Designing a minibinder against a Kitasatospora ricin B lectin domain-containing protein

Target sequence, possibly one domain of the protein: MLRHARKLAGFAALATVALTVPMSASPAEAASGWNSLSRFTIRSAATGKCLEVADWSTARGAAIRQWDCHGGANQKWTYVPVNGRTWDVQIRNVNSGMCIDIPYASNANGVGLMQYPCKTGVTSTADQNQFFHRAQAYGSQRSEVRLETWTSGFYKAIDIPGWNTANGVRAIQYDVNGGANQIFYDGGQGWN

Starting binder, 89 residues: MTYEAGNLRIEQDGDNYKFYFNGEFALEVDLDFSGSDQTLIEVHEVYEEVFRHLFKLDKEGKATPEVVEVLEHVLDRLDEYMDELAARL

The binder lays two helices on the target. Helix 1 runs past the target's Gln136, His133 and Asp88 to an aromatic patch around Trp150 and Phe154, while helix 2 follows the target loop from Arg85 to Trp87. Nothing here is measured experimentally; structures and binding effects alike are computed predictions.

Problem 1. The binder's Tyr47 hydrogen-bonds to the target's Asp88 and packs against Asp88, His133 and Phe154. What does Y47V do?

Solution. It is predicted to impair binding severely, and the starting design remains the running best. The variant has no reliable pose; valine probably falls short of these partners and lacks the hydroxyl for Asp88.

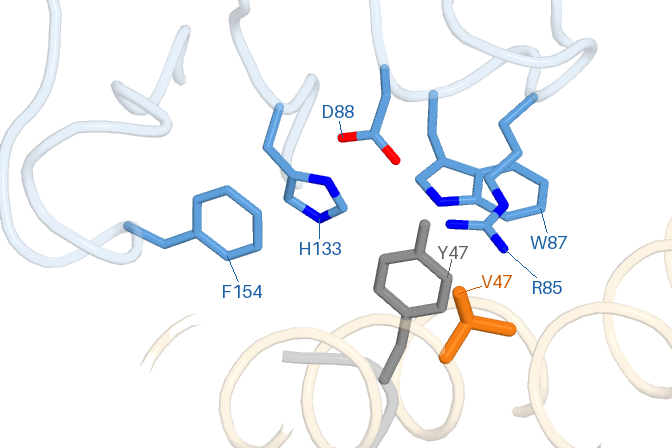
Y47V, with the old side chain gray, the new one orange, and target residues including Asp88, His133 and Phe154 blue. In every panel, a dashed line is a polar contact in that particular model; the text follows the consensus of the predictions, so the two can differ.

Problem 2. How does Y47W, a larger aromatic replacement for the same tyrosine, fare?

Solution. This too is predicted to impair binding greatly, with no dependable placement. Aromatic character alone seems insufficient: tryptophan is shaped differently and also lacks the hydroxyl.

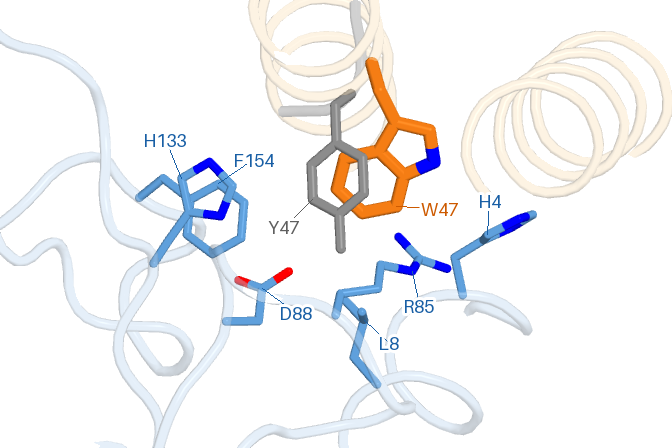
Y47W beside the target's Asp88, His133 and Phe154.

Problem 3. The binder's Leu75 rests against the target's Arg85. What follows from L75R?

Solution. The mutation is predicted to impair binding. Its pose is uncertain, but repulsion between the two arginines is a plausible cause.

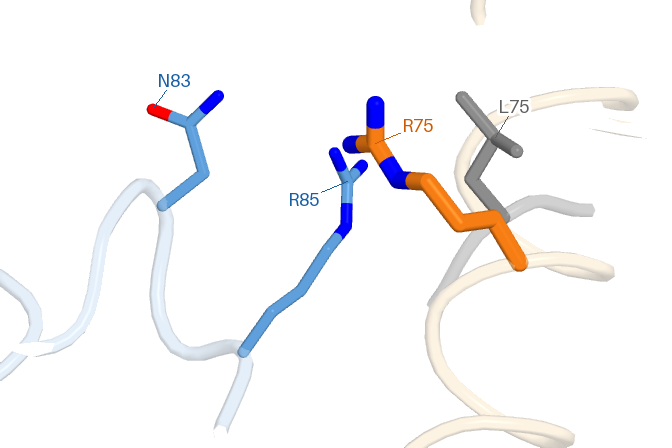
L75R, overlaid on the earlier pose, near the target's Asn83 and Arg85.

Problem 4. Y47S, R52F, E72Y and D79G come together. Besides Tyr47, they replace Arg52, which hydrogen-bonds to the target backbone at Gly153 and Phe154; Glu72, salt-bridged to target Arg85; and Asp79, which hydrogen-bonds to the target backbone at Thr86 and Trp87. What happens?

Solution. The set is predicted to impair binding heavily and gives no trustworthy pose. Both helices lose polar groups that may anchor them, though no single mutation can be blamed.

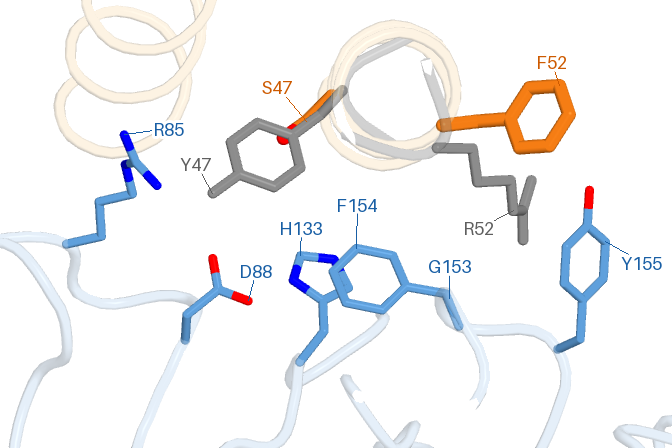
R52F and Y47S, overlaid on the earlier pose, with the target's Asp88, Gly153 and Phe154.

Problem 5. The binder's terminal Leu89 only grazes the target's Gln136 and Ser140. Does L89N matter?

Solution. Predicted binding is essentially unchanged, and the mutation is not kept. Asn89 brushes Ser140, and the binder's Asp79 comes near the like-charged target Asp88. So marginal a position probably has little to lose.

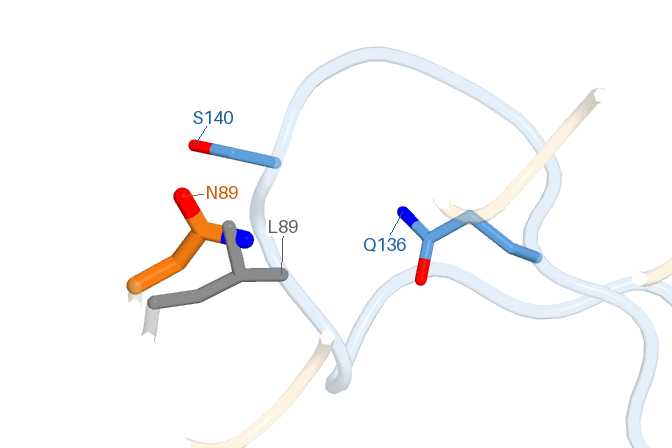
L89N with the target's Gln136 and Ser140.

Problem 6. The binder's Glu48 lies against the target's His133 and Phe154, close to its negatively charged Glu148. What does E48D do?

Solution. Removing one methylene is predicted to impair binding sharply, leaving the placement unresolved. Aspartate keeps the unfavorable charge and probably loses the reach needed for packing.

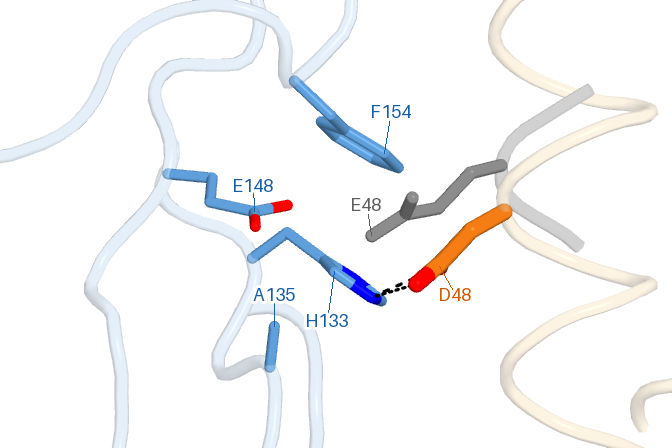
E48D with the target's His133, Glu148 and Phe154.

Problem 7. The binder's Phe55 contacts the target's Thr125, Ala126, Thr151 and Gly153. How does F55L compare?

Solution. Predicted binding stays about level, and Phe55 is retained. In a shifted pose, Leu55 packs only against Thr125, and the binder's Phe51 and Arg52 lose some contact. New packing of its Leu89 against target Arg142 may compensate.

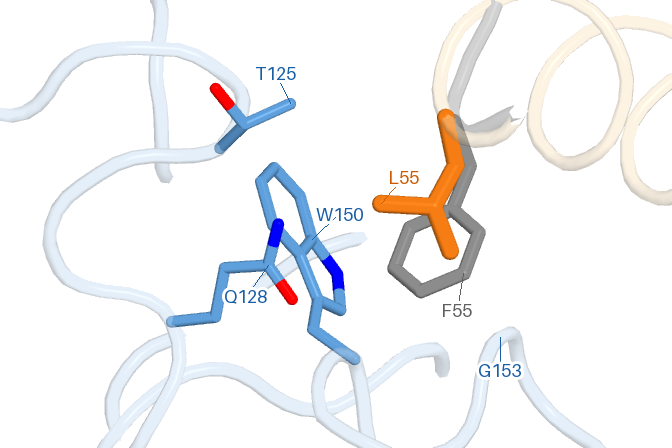
F55L, with the old binder overlaid on the new pose, near the target's Thr125, Trp150 and Gly153.

Problem 8. In the binder, Ile41 touches target Gln136, Glu72 pairs with Arg85, Met82 leans on Trp87, and Asp83 hydrogen-bonds to Thr86 and Trp87. What do I41P, E72L, M82V and D83Y do?

Solution. Together they are predicted to impair binding badly, and no credible pose emerges. Proline may distort helix 1 while the others loosen the hold on the target loop.

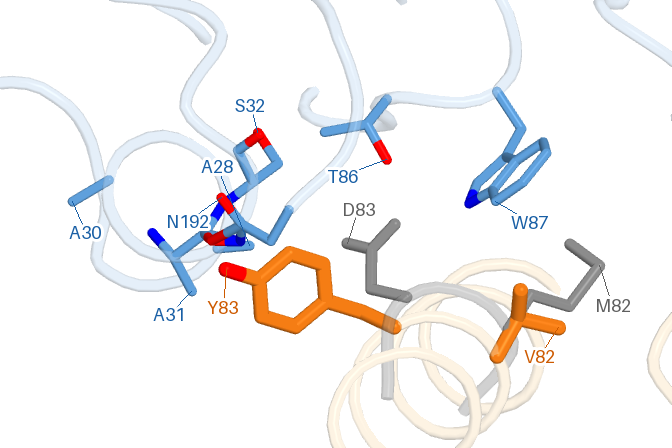
D83Y and M82V, overlaid on the earlier pose, with the target's Thr86 and Trp87.

Problem 9. The binder's Leu40 sits against the target's Trp87 and Gln136. What is the effect of L40Y?

Solution. Tyrosine is predicted to impair binding. It keeps both partners, but the pose moves: the binder's His44 trades packing on target Trp87 for His133 and Ala135, and its Glu48 leaves His133. The bulkier ring may displace the helix.

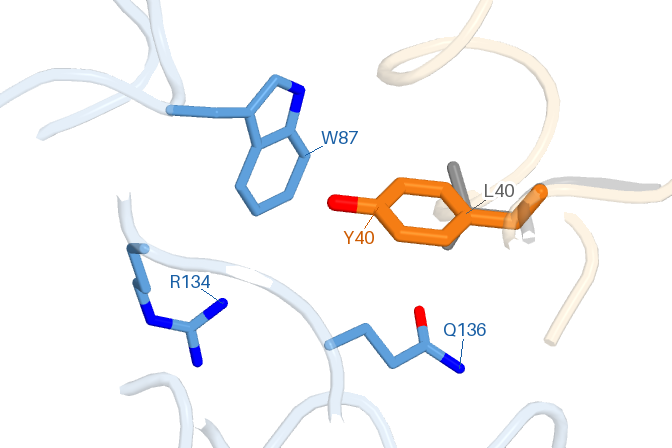
L40Y with the target's Trp87, Arg134 and Gln136.

Problem 10. L40V, D76W, D83E and A86K replace binder residues that all meet the target's Trp87, except Asp76, which salt-bridges to its Arg85. How do they fare?

Solution. They are predicted to impair binding by a wide margin, with no reliable arrangement. A lost salt bridge and crowding around Trp87 are possible causes.

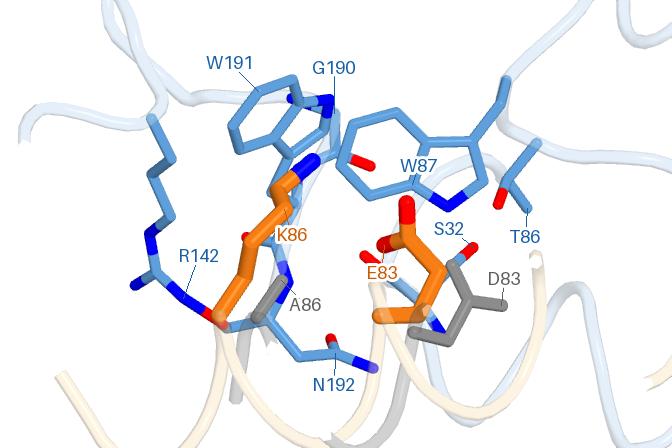
A86K and D83E, overlaid on the earlier pose, with the target's Thr86, Trp87 and Arg142.

Problem 11. Y47K, R52F, K59S and L89N alter the binder's hydrogen-bonding Tyr47 and Arg52, its peripheral Leu89, and Lys59, which skims target Ala126. What results?

Solution. The combination is predicted to impair binding severely and cannot be placed with confidence. Given the earlier single mutations, losing Tyr47 could suffice.

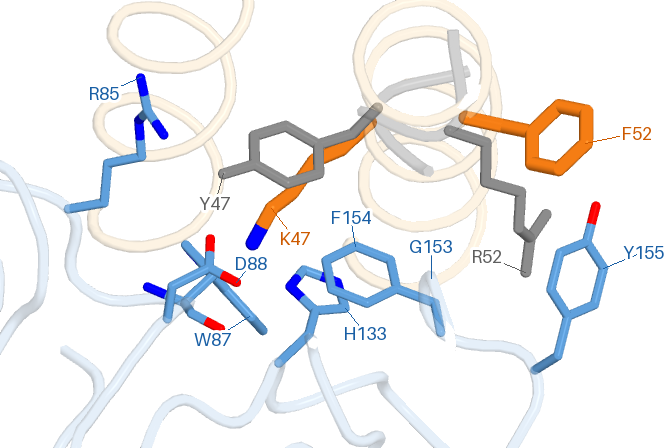
Y47K and R52F, overlaid on the earlier pose, with the target's Asp88, His133 and Tyr155.

Problem 12. Gln38, in a binder loop, makes no lasting contact with the target. What does Q38L do?

Solution. It is predicted to improve binding, and this variant becomes the running best. Leu38 has no steady contact either, but the pose shifts: the binder's His44 packs against target Ala135, Asp58 hydrogen-bonds to target Thr125, and Asp79 nears target Asp88. The effect seems indirect, and the contacts do not clearly explain it.

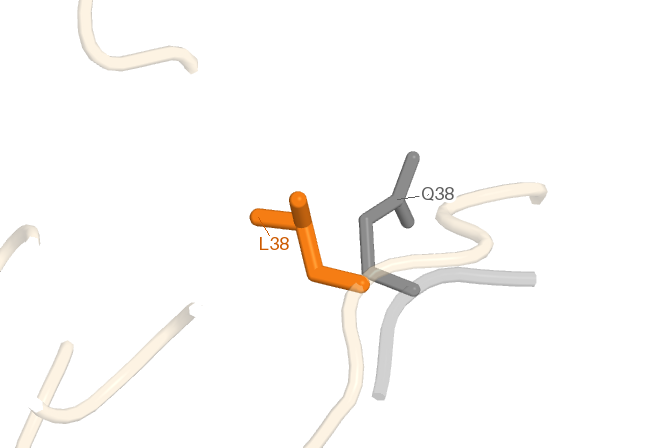
Q38L, with no target residue close enough to draw.

Problem 13. The binder's Glu48 now lies against target Phe154, still near Glu148, and its Asp58 hydrogen-bonds to target Thr125. Its Leu71 and Glu80 have no steady target partners. What do E48K, D58Q, L71I and E80A do?

Solution. The group is predicted to improve binding, and all four join Q38L in the running best. With the pose shifted, Lys48 packs against the target's His133 and Phe154 and salt-bridges to Glu148, despite the target's positive Arg146 nearby. Gln58 only brushes target Ser124 and Thr125, while Ile71 and Ala80 make no steady contact. Turning repulsion into attraction at position 48 is the likeliest reason, although no trial isolates it.

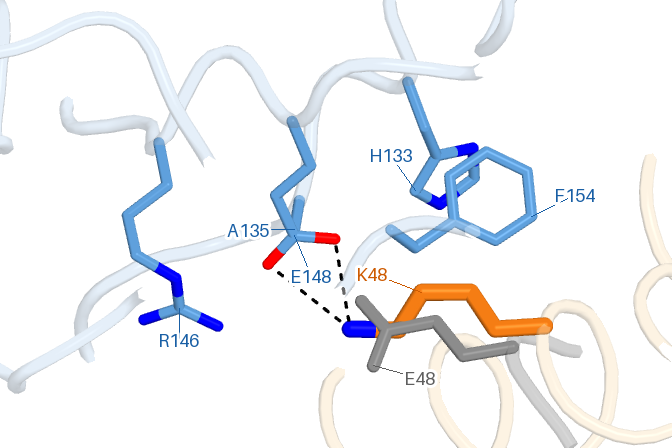
E48K with the target's His133, Arg146, Glu148 and Phe154.

Problem 14. The binder's Phe55 now nestles against target Gln128, Trp150, Gly153 and Phe154, Lys59 grazes target Thr151, and Leu75 and Asp79 hold the target's Arg85 loop. What follows from F55D, K59L, L75Y and D79M?

Solution. These are predicted to impair binding greatly, leaving the pose in doubt. A charge in the aromatic patch and the loss of Asp79's hydrogen bonds may both contribute.

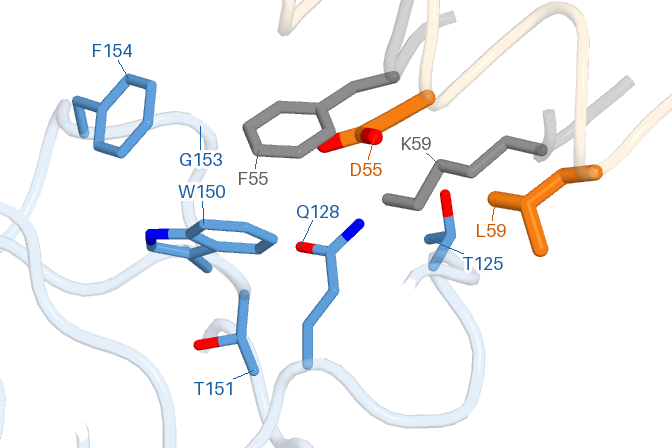
F55D and K59L, overlaid on the earlier pose, with the target's Trp150, Thr151 and Phe154.

Problem 15. The binder's Ile41 contacts target Gln136, Tyr138 and Gly139, its Tyr47 and Arg52 hydrogen-bond to target Asp88 and Gly153 respectively, and its Phe55 covers the aromatic patch. How do I41V, Y47F, R52Q and F55L fare?

Solution. Though fairly conservative, they are predicted to impair binding strongly. Phe47 keeps its packing but loses the bond to Asp88, Val41 and Leu55 hardly reach the target, and Gln52 preserves the bond to Gly153's backbone. Several losses probably add up, as F55L alone is about neutral in the starting design.

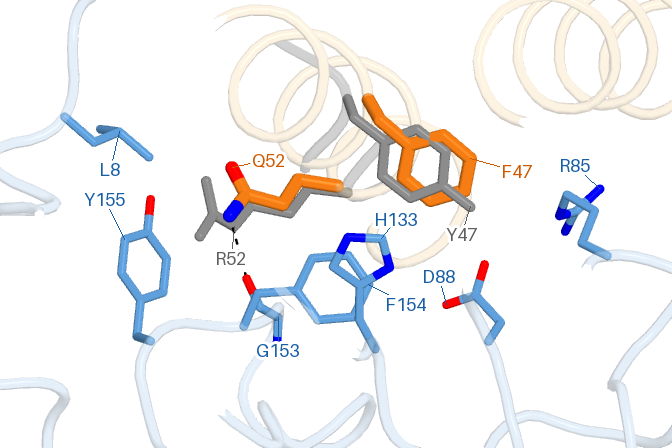
Y47F and R52Q with the target's Asp88, His133, Gly153 and Tyr155.

Problem 16. In the binder, Tyr47 bonds to target Asp88, Lys48 pairs with Glu148, Phe51 rests on Trp150 and Phe154, and Asp83 bonds to Thr86 and Trp87. What do Y47F, K48P, F51H and D83E do?

Solution. This set is predicted to impair binding severely, and no convincing pose appears. Proline cannot form the salt bridge and may kink the helix, while histidine is probably too polar for the aromatic patch.

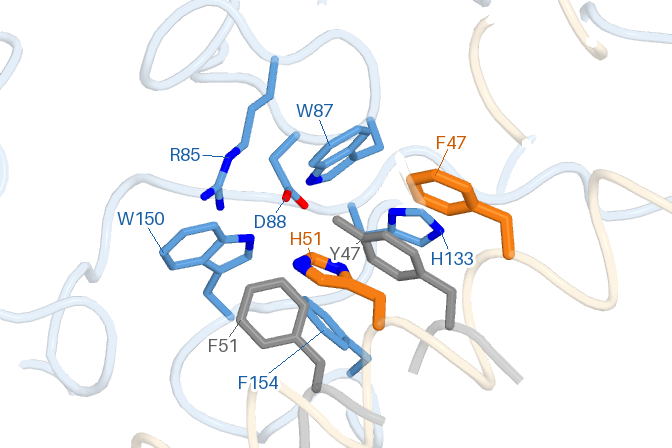
F51H and Y47F with the target's Asp88, Trp150 and Phe154.

The best design overall comes from trial 13. It carries Q38L, E48K, D58Q, L71I and E80A, has a confidently modelled interface, and is predicted to bind far better than the start.

Final sequence: MTYEAGNLRIEQDGDNYKFYFNGEFALEVDLDFSGSDLTLIEVHEVYKEVFRHLFKLQKEGKATPEVVEVIEHVLDRLDAYMDELAARL

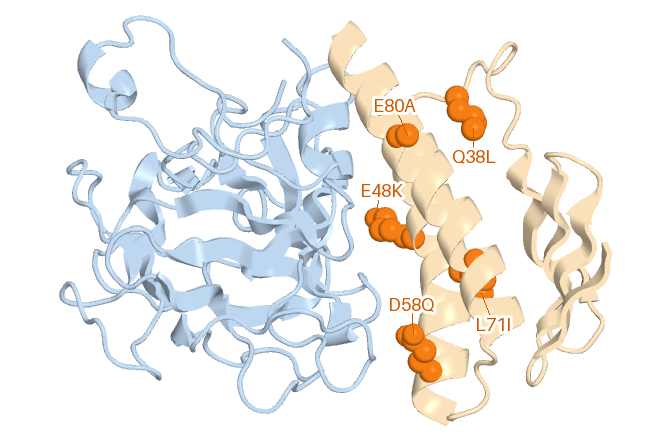
The final complex, with the target pale blue, the binder pale orange, and side chains that differ from the start as orange spheres.

On the binder's helix 1, the predictions favor tyrosine at 47, bonding to target Asp88, and a long side chain at 48, apparently best positive to meet target Glu148. Hydrophobic residues at 51 and 55 cover the target's Trp150 and Phe154, Arg52 bonds to the adjacent backbone, and Leu40, Ile41 and His44 seat the other end. Leucine at 38 is favored for unclear reasons.

On helix 2, the favored design surrounds target Arg85 with acidic Glu72 and Asp76 and nonpolar Leu75. Its Asp79 and Asp83 hydrogen-bond to target Thr86 and Trp87, and its Met82 and Ala86 pack against that tryptophan, though most evidence here comes from grouped mutations. The predictions argue against replacing Tyr47, shortening residue 48, placing a bulky ring at 40 or a positive charge at 75, and, less certainly, putting proline in helix 1 or stripping helix 2 of its target-facing acids.